Redesigning a minibinder against a hemerythrin-like protein

The target is a hemerythrin-like domain-containing protein from Candidatus Woesearchaeota: MKQTNEYTISQLMVDDHKHIMEHFTTFFMLVNKDKNESLRVLNNLQWELERHLLIEEKEVFLTYPVQSSNDQKMVDRLFADHHEILEKIDSLQKEIKRDEVVDCTSLKALWLRHESFERDVFYPAMDIVVSDVKKKEIYQKVNTLIEER

The starting design is an 88-residue minibinder: NELAEEYFELRFELYDLMLSIRAGGDPEENRKRLERIVKKFLKFVKKYRPDAYEKYKEKLKEEPSLDDLYFAVRKFLRKVFWKARKEQ

The two are predicted to dock like this:
């Protein structure tokens, strides 16, 4: 049995989600309590998250072999979620800078729903429907980009 | 797909600029980079959504700071890409 450091696309992306969630957790602990630290953590979160989202859109979402309208709706939803997540973060940055008390409930709910859909539905579908050769190619591109941070 | 390739080229240029802004890089150099990206964005709009070109050109004229201009370009680039992608 081959035991290697290689991950499936699912495992690779889920591991990066754990990293991102740690940034979210730290931000949620600080928001409304420490303006300067919450902004610093939110900026780091945005950097990590936007990098993850861009890599994912380019190398994973656009690689999924859309064969039905349901496939297209799934991919469209994933893109739409990404855009909404980034817009909510932009809004929070502005609100915090203006010394407003912010409510992160909708961002947290959106991220958790999006992350769980990717983990439970989309990444397993990728691992099944994409050829082994193509999966290896995607894995190498994504892993290299993730490790460079 | 040429649309997607041009979109991601611009998004990664914006991302790289964000790193410089957040690191406290030279504001004048960051402004010049953003202005170059704005020109590329407007070419992208002209190519894929010509009916929206004047709208986005006007919206970008009223940005009070480097950060606001950055976020506007990122937001508008995504909107143009999303609309153009659906229409293909």
């Amino acid at each position: 049995m081959k035991q290697t450091n290689e991950y499936t696309i699912s495992q690779l992306m889920v591991d990066d989600h754990k990293h991102i969630m740690e940034h979210f957790t730290t931000f949620f602990m600080l928001v409304n309590k420490d303006k300067n630290e919450s902004l610093r953590v939110l900026n780091n979160l945005q950097w990590e998250l936007e990098r993850h989202l861009l890599i994912e859109e380019k190398e994973v979402f656009l690689t999924y072999p859309v064969q039905s309208s349901n496939d297209q709706k799934m991919v469209d939803r994933l893109f739409a979620d990404h855009h909404e997540i980034l817009e909510k973060i932009d809004s929070l940055q502005k609100e915090i800078k203006r010394d407003e008390v912010v409510d992160c409930t909708s961002l947290k709910a959106l991220w958790l729903r999006h992350e769980s859909f990717e983990r439970d539905v989309f990444y397993p579908a990728m691992d099944i429907v994409v050829s082994d050769v193509k999966k290896k190619e995607i894995y190498q591109k994504v892993n290299t980009l993730i490790e460079e941070r | 797909n040429e649309l997607a390739e041009e979109y991601f080229e611009l998004r990664f240029e914006l991302y790289d600029l964000m790193l410089s802004i957040r690191a406290g890089g030279d504001p004048e150099e960051n402004r010049k980079r953003l202005e170059r990206i704005v020109k590329k964005f407007l070419k992208f709009v002209k190519k894929y959504r010509p009916d929206a070109y004047e709208k986005y050109k006007e919206k970008l004229k009223e940005e009070p700071s480097l950060d606001d201009l950055y976020f506007a370009v990122r937001k508008f680039l995504r909107k143009v890409f999303w609309k153009a992608r659906k229409e293909q």

The target site is mostly helical. One side offers the nonpolar Trp47, Leu54 and Leu62 among charged residues such as Glu50, Glu57 and Lys58. The other has Phe79 and His83 between the acidic Asp76, Glu87 and Asp90. The binder meets the first side mainly with helix 1 and the second with helix 4. Every structure here is predicted, and every outcome is computed from those structures rather than measured.

The first step, Lys79Arg/Trp82Tyr in helix 4, scores above the starting design. Binder Lys79 has no stable partner, whereas arginine lies against target His83 and forms a salt bridge with target Glu87. The ring at binder position 82 moves from target Asp76 and Phe79 to Ala80 and His83. The whole binder also shifts, so neither edit can take sole credit. Both are kept.

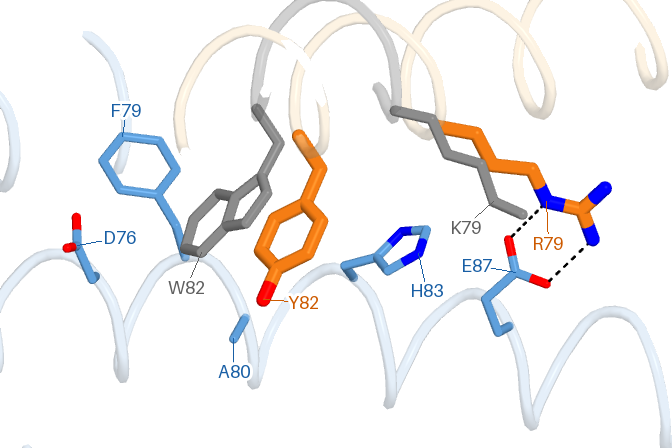
Lys79Arg/Trp82Tyr near target Asp76, Phe79, Ala80, His83 and Glu87, with old side chains gray, new ones orange and target residues blue. Only one of the repeated predictions is pictured each time, with dashes for its possible hydrogen bonds; the text follows the consensus of the predictions, so the two can differ.

With Phe12Tyr/Tyr82Val, predicted binding is weaker than for the best design so far. Binder position 12 touches target Leu54 and Lys58 with either ring, but Val82 gives up target Ala80 and His83 and only grazes Phe79. Valine is probably too short to replace the ring, and the pair is dropped.

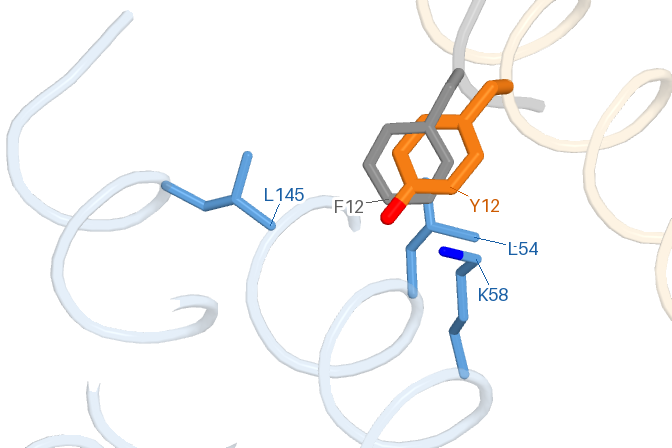
Phe12Tyr beside target Leu54, Lys58 and Leu145.

Arg74Phe is inferior by the score and is discarded. Phenylalanine still rests against target Glu50 but cannot form arginine's salt bridge, and binder Arg78 loses its bridge to target Asp90. Bulk alone seems a poor substitute for positive charge here.

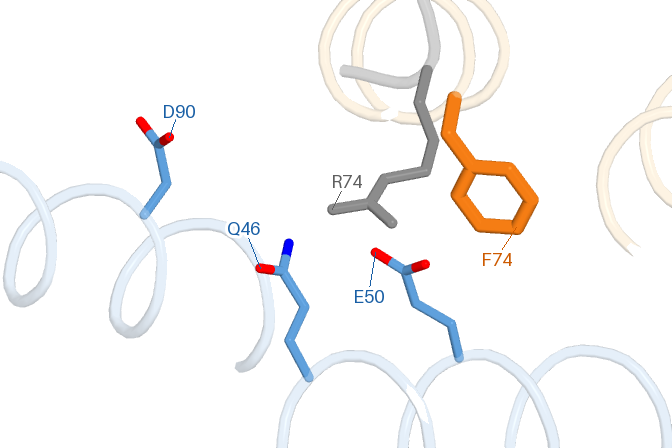
Arg74Phe among target Gln46, Glu50 and Asp90.

The next step, Tyr82Pro/Arg85Lys, scores far below the best design so far. Beforehand, binder Tyr82 covers target Ala80 and His83, while binder Arg85 engages target Asp76 and Phe79. The edited binder cannot be placed reliably, so its contacts are unknown. Proline lacks a backbone amide hydrogen and may disrupt helix 4. Neither edit is kept.

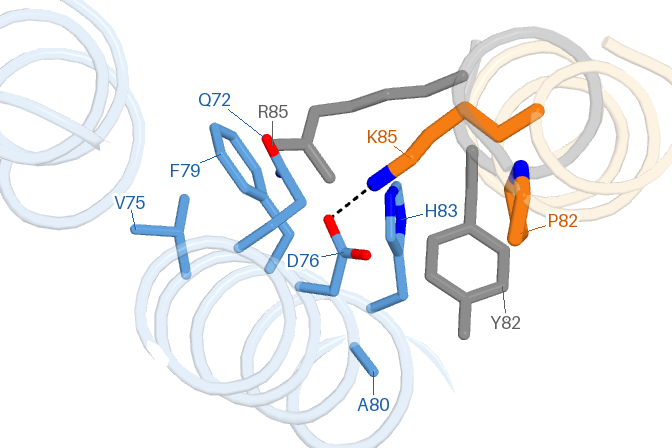
Tyr82Pro/Arg85Lys with target Asp76, Phe79, Ala80 and His83.

Leu19Asn/Arg74Ala gives weaker predicted binding and is set aside. Binder Asn19 only brushes the target Trp47 that leucine lies against, and binder Ala74 loses the salt bridge to target Glu50. Either could matter, although the result agrees with the earlier cost of replacing Arg74 alone.

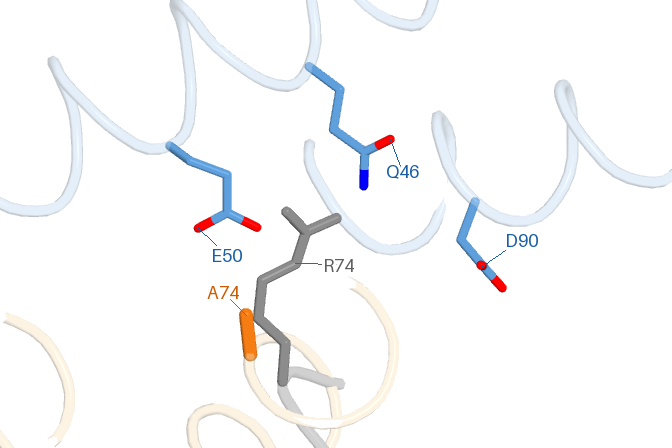
Arg74Ala near target Gln46, Glu50 and Asp90.

Arg11Gln/Arg85Tyr is superior by the score, and both edits carry forward. Binder Gln11 stays on target Leu54 but gives up a salt bridge to Glu50. Binder Tyr85 stays on target Phe79 and replaces a salt bridge to Asp76 with a hydrogen bond. Tyrosine plausibly suits this pairing of a ring and an acid. Binder Lys75 and Arg79 also gain bridges to target Asp90 as binder Arg78 loses one, so the benefit may be spread out.

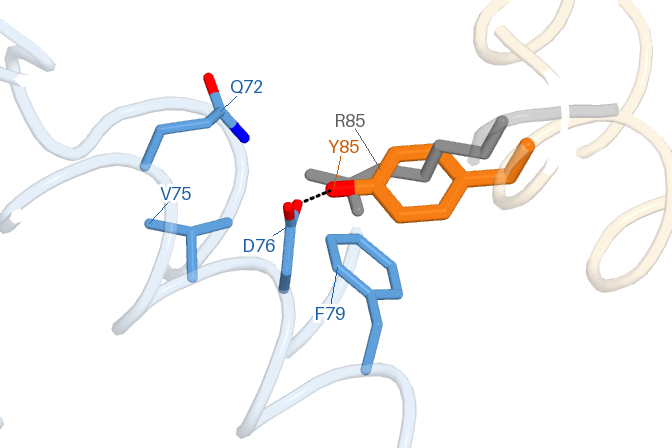
Arg85Tyr beside target Gln72, Val75, Asp76 and Phe79.

After Arg79Met, predicted binding is much weaker. The binder's arginine bridges target Glu87 and Asp90, despite lying near target Lys94, while methionine makes only glancing contact with target His83 and Glu87. This single edit suggests that charge pairing matters greatly on the acidic patch, and arginine stays.

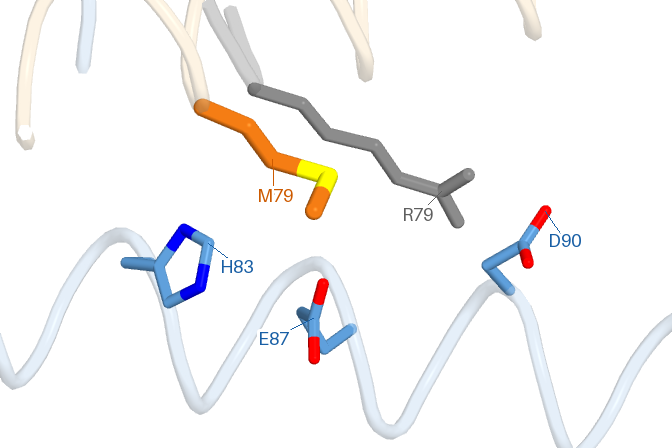
Arg79Met facing target His83, Glu87 and Asp90.

Tyr15Leu, in helix 1, scores above the best design so far and is adopted. Both side chains sit against target Trp47 and Arg51. The smaller leucine may fit more comfortably, but the unchanged contacts do not explain the gain.

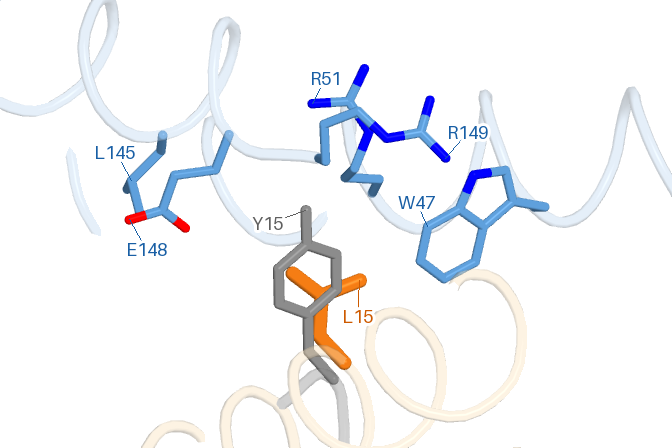
Tyr15Leu with target Trp47, Arg51, Leu145 and Arg149.

Phe8Lys/Gln11Glu is far inferior by the score. Binder Phe8 spans target Leu54, Glu57, Lys58 and Leu62, of which lysine retains only Leu62. Binder Glu11 brings a negative charge close to target Glu57. The binder shifts, and its Phe12 and Leu15 lose nonpolar contacts too. Lost packing and repulsion may both contribute, and the pair is rejected.

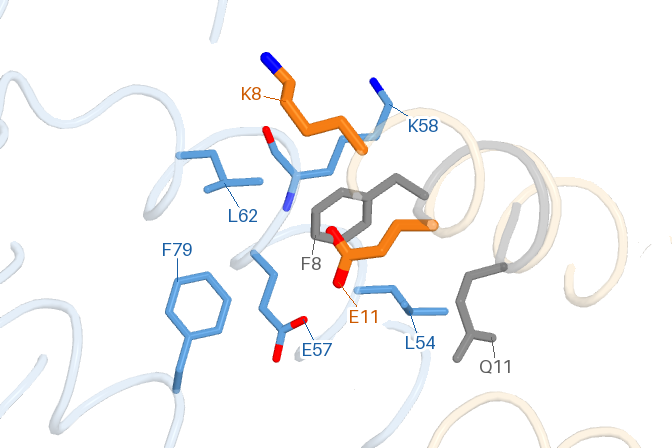
Phe8Lys/Gln11Glu against target Leu54, Glu57, Lys58 and Leu62.

For Leu15Trp/Arg79Asn, predicted binding is much weaker, so neither edit survives. Binder Trp15 keeps leucine's partners, target Trp47 and Arg51, but binder Asn79 loses the bridges to target Glu87 and Asp90. The resemblance to Arg79Met points to the missing charge, though the bulky tryptophan may add to the cost.

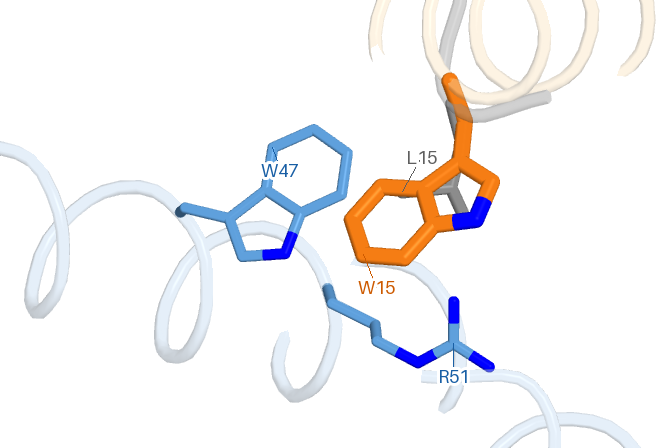
Leu15Trp beside target Trp47 and Arg51.

Leu19Asn/Arg22Met scores far below the best design so far and is dropped. Binder Asn19 nearly loses touch with target Trp47, while binder Met22 lies against that ring as arginine does. These modest contact changes do not account for so large a fall.

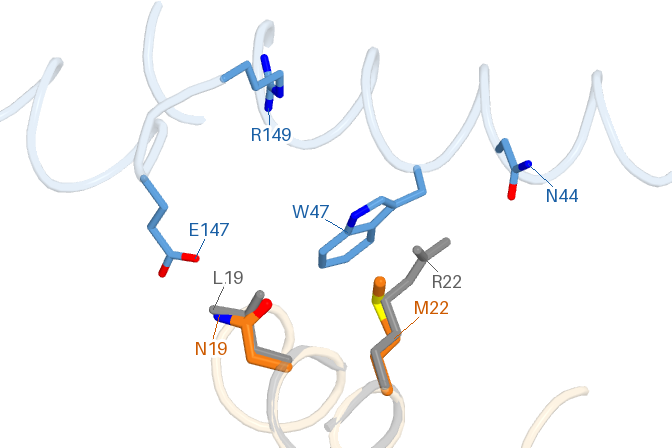
Leu19Asn/Arg22Met near target Asn44, Trp47, Glu147 and Arg149.

With Gln11Leu/Arg78His, the design is far inferior by the score. Before the edits, binder Gln11 touches target Leu54, and binder Arg78 engages target His83, Leu86 and Glu87. The new complex is too uncertain for its contacts to be read. A shorter, mostly neutral histidine may serve the acidic patch poorly, but its effect cannot be separated from the leucine's. Both edits are discarded.

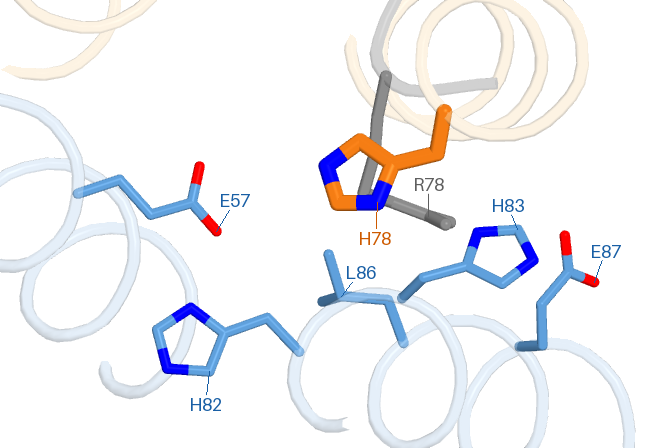
Arg78His among target Glu57, His83, Leu86 and Glu87.

Phe8Tyr makes predicted binding stronger and is kept. The ring preserves its contacts with target Leu54, Glu57, Lys58 and Leu62, and the edit adds a hydrogen bond to Glu57. The likely advantage is a hydroxyl that meets the acid while the ring stays packed.

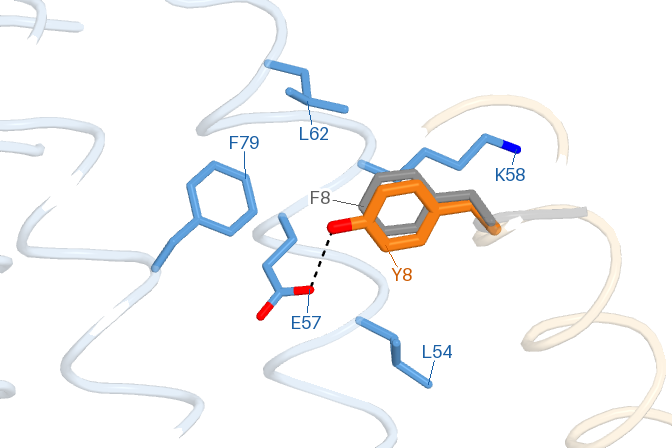
Phe8Tyr with target Leu54, Glu57, Lys58 and Leu62.

Tyr82His scores far below the best design so far. Histidine keeps target His83 but loses Ala80. Nearby, binder Tyr85 lets go of target Asp76 and Phe79, and binder Arg78 loses its hydrogen bond to target His83. A larger, less polar ring appears to help seat this end of helix 4, and tyrosine remains.

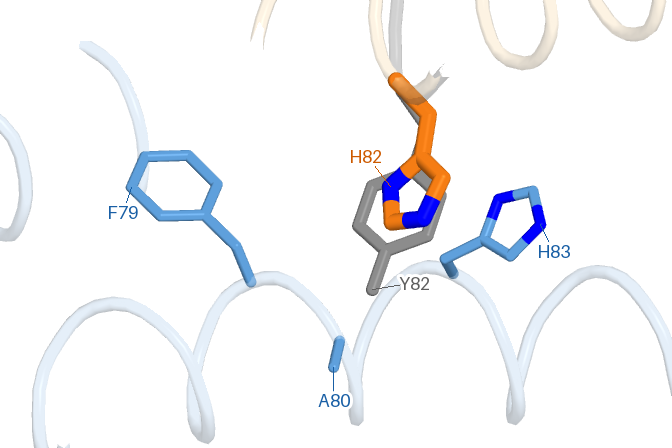
Tyr82His beside target Phe79, Ala80 and His83.

The step Ala4Phe/Phe71Asp is superior by the score, and both edits are retained. Binder Phe4 rests on target Leu62, which alanine scarcely reaches. Binder position 71 has no lasting target contact before or after. Target Asp90 meanwhile gains a salt bridge from binder Arg74 and loses one from binder Arg79. The extended nonpolar contact is a plausible cause, but neither edit is tested alone.

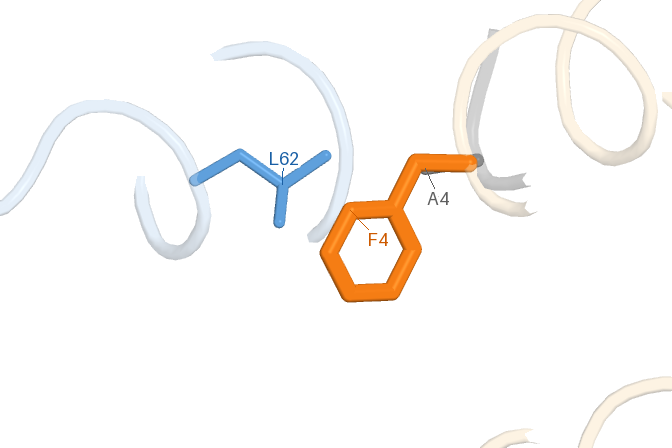
Ala4Phe next to target Leu62.

Predicted binding is weaker with Tyr8Phe/Tyr85Arg, which restores two starting residues and is not kept. Binder position 8 loses its hydrogen bond to target Glu57, while binder Arg85 bridges target Asp76 and still touches Phe79. The earlier gain from Phe8Tyr implicates position 8, leaving the share of position 85 uncertain.

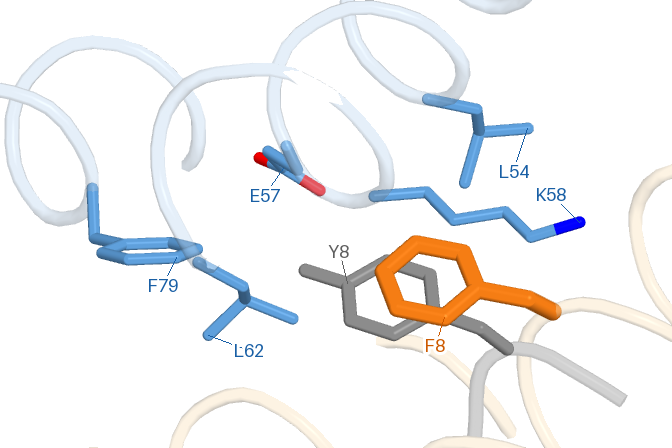
Tyr8Phe against target Leu54, Glu57, Lys58 and Leu62.

Arg78Glu is inferior by the score. Binder Arg78 by now bridges target Glu50, Glu87 and Asp90. Glutamate still touches target His83 and Leu86, and hydrogen bonds to the histidine, but it forfeits those bridges and sits near target Glu87. The reversed charge is the probable cost, so arginine stays.

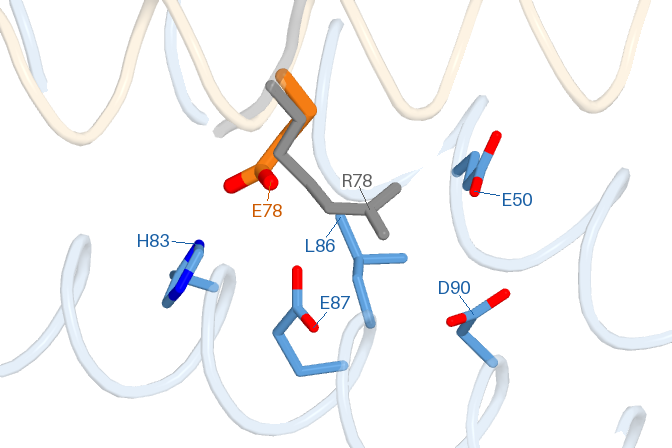
Arg78Glu among target Glu50, His83, Leu86, Glu87 and Asp90.

Lys75His scores about level with the best design so far and is not adopted. Both side chains touch target Asp90, and histidine adds a hydrogen bond to it. An extra hydrogen bond need not help, perhaps because surface groups already bond well with water.

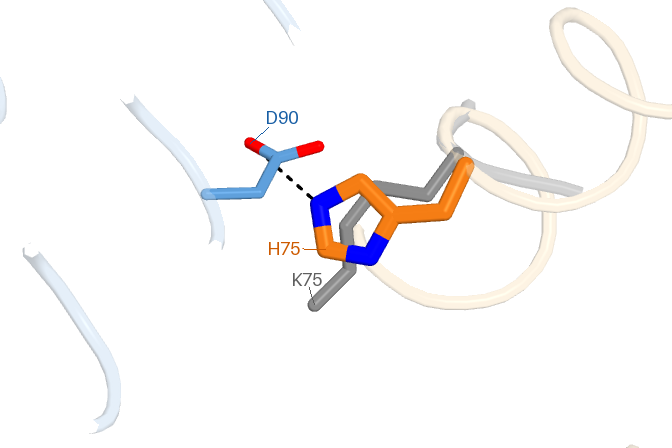
Lys75His next to target Asp90.

Leu19Asn/Tyr82Phe leaves predicted binding essentially unchanged, and the pair is not carried forward. Binder Asn19 keeps target Trp47 this time but loses Arg149, while binder Phe82 covers target Ala80 and His83 as tyrosine does. Unless the edits offset each other, the ring at position 82 matters more than its hydroxyl, and asparagine is tolerable at position 19 in this setting.

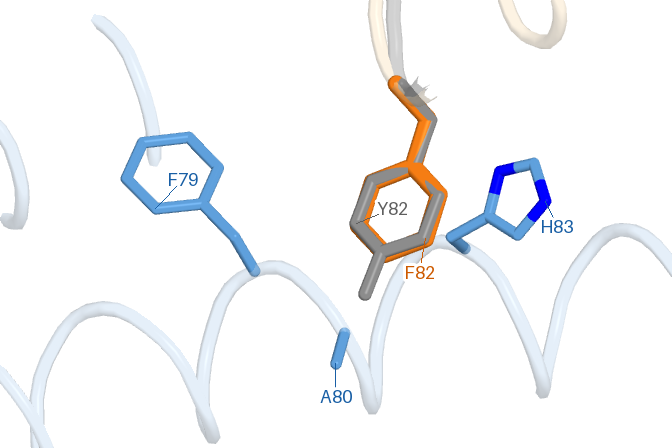
Tyr82Phe near target Phe79, Ala80 and His83.

The best design overall carries Ala4Phe/Phe8Tyr/Arg11Gln/Tyr15Leu/Phe71Asp/Lys79Arg/Trp82Tyr/Arg85Tyr. It scores far above the start, and its interface is predicted with confidence.

Its sequence is: NELFEEYYELQFELLDLMLSIRAGGDPEENRKRLERIVKKFLKFVKKYRPDAYEKYKEKLKEEPSLDDLYDAVRKFLRRVFYKAYKEQ

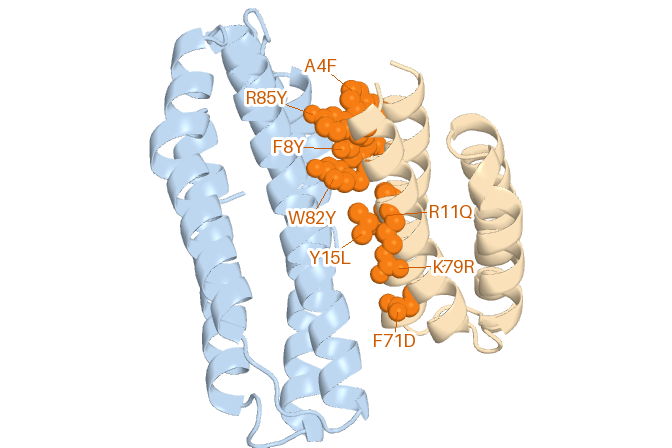
The final complex, with the target pale blue, the binder pale orange and side chains that differ from the start as orange spheres.

Against this target, the predictions favor a largely nonpolar face on binder helix 1. Its Phe4, Tyr8 and Phe12 together cover target Leu54, Ile55, Lys58 and Leu62, with the tyrosine also hydrogen bonding to target Glu57. Binder Leu15 and Leu19 lie against target Trp47, and leucine is preferred to tyrosine at position 15. On helix 4, they favor arginines at binder positions 74, 78 and 79 to meet target Glu50, Glu87 and Asp90. Binder position 82 suits tyrosine, or probably phenylalanine, over target Ala80 and His83. Binder Tyr85 fits target Asp76 and Phe79, though its support comes only from paired edits.

The predictions disfavor removing or reversing the charge of those arginines, and placing histidine at binder position 82. On the less direct evidence of paired edits, they also argue against valine or proline there, and against lysine at position 8 together with glutamate at position 11.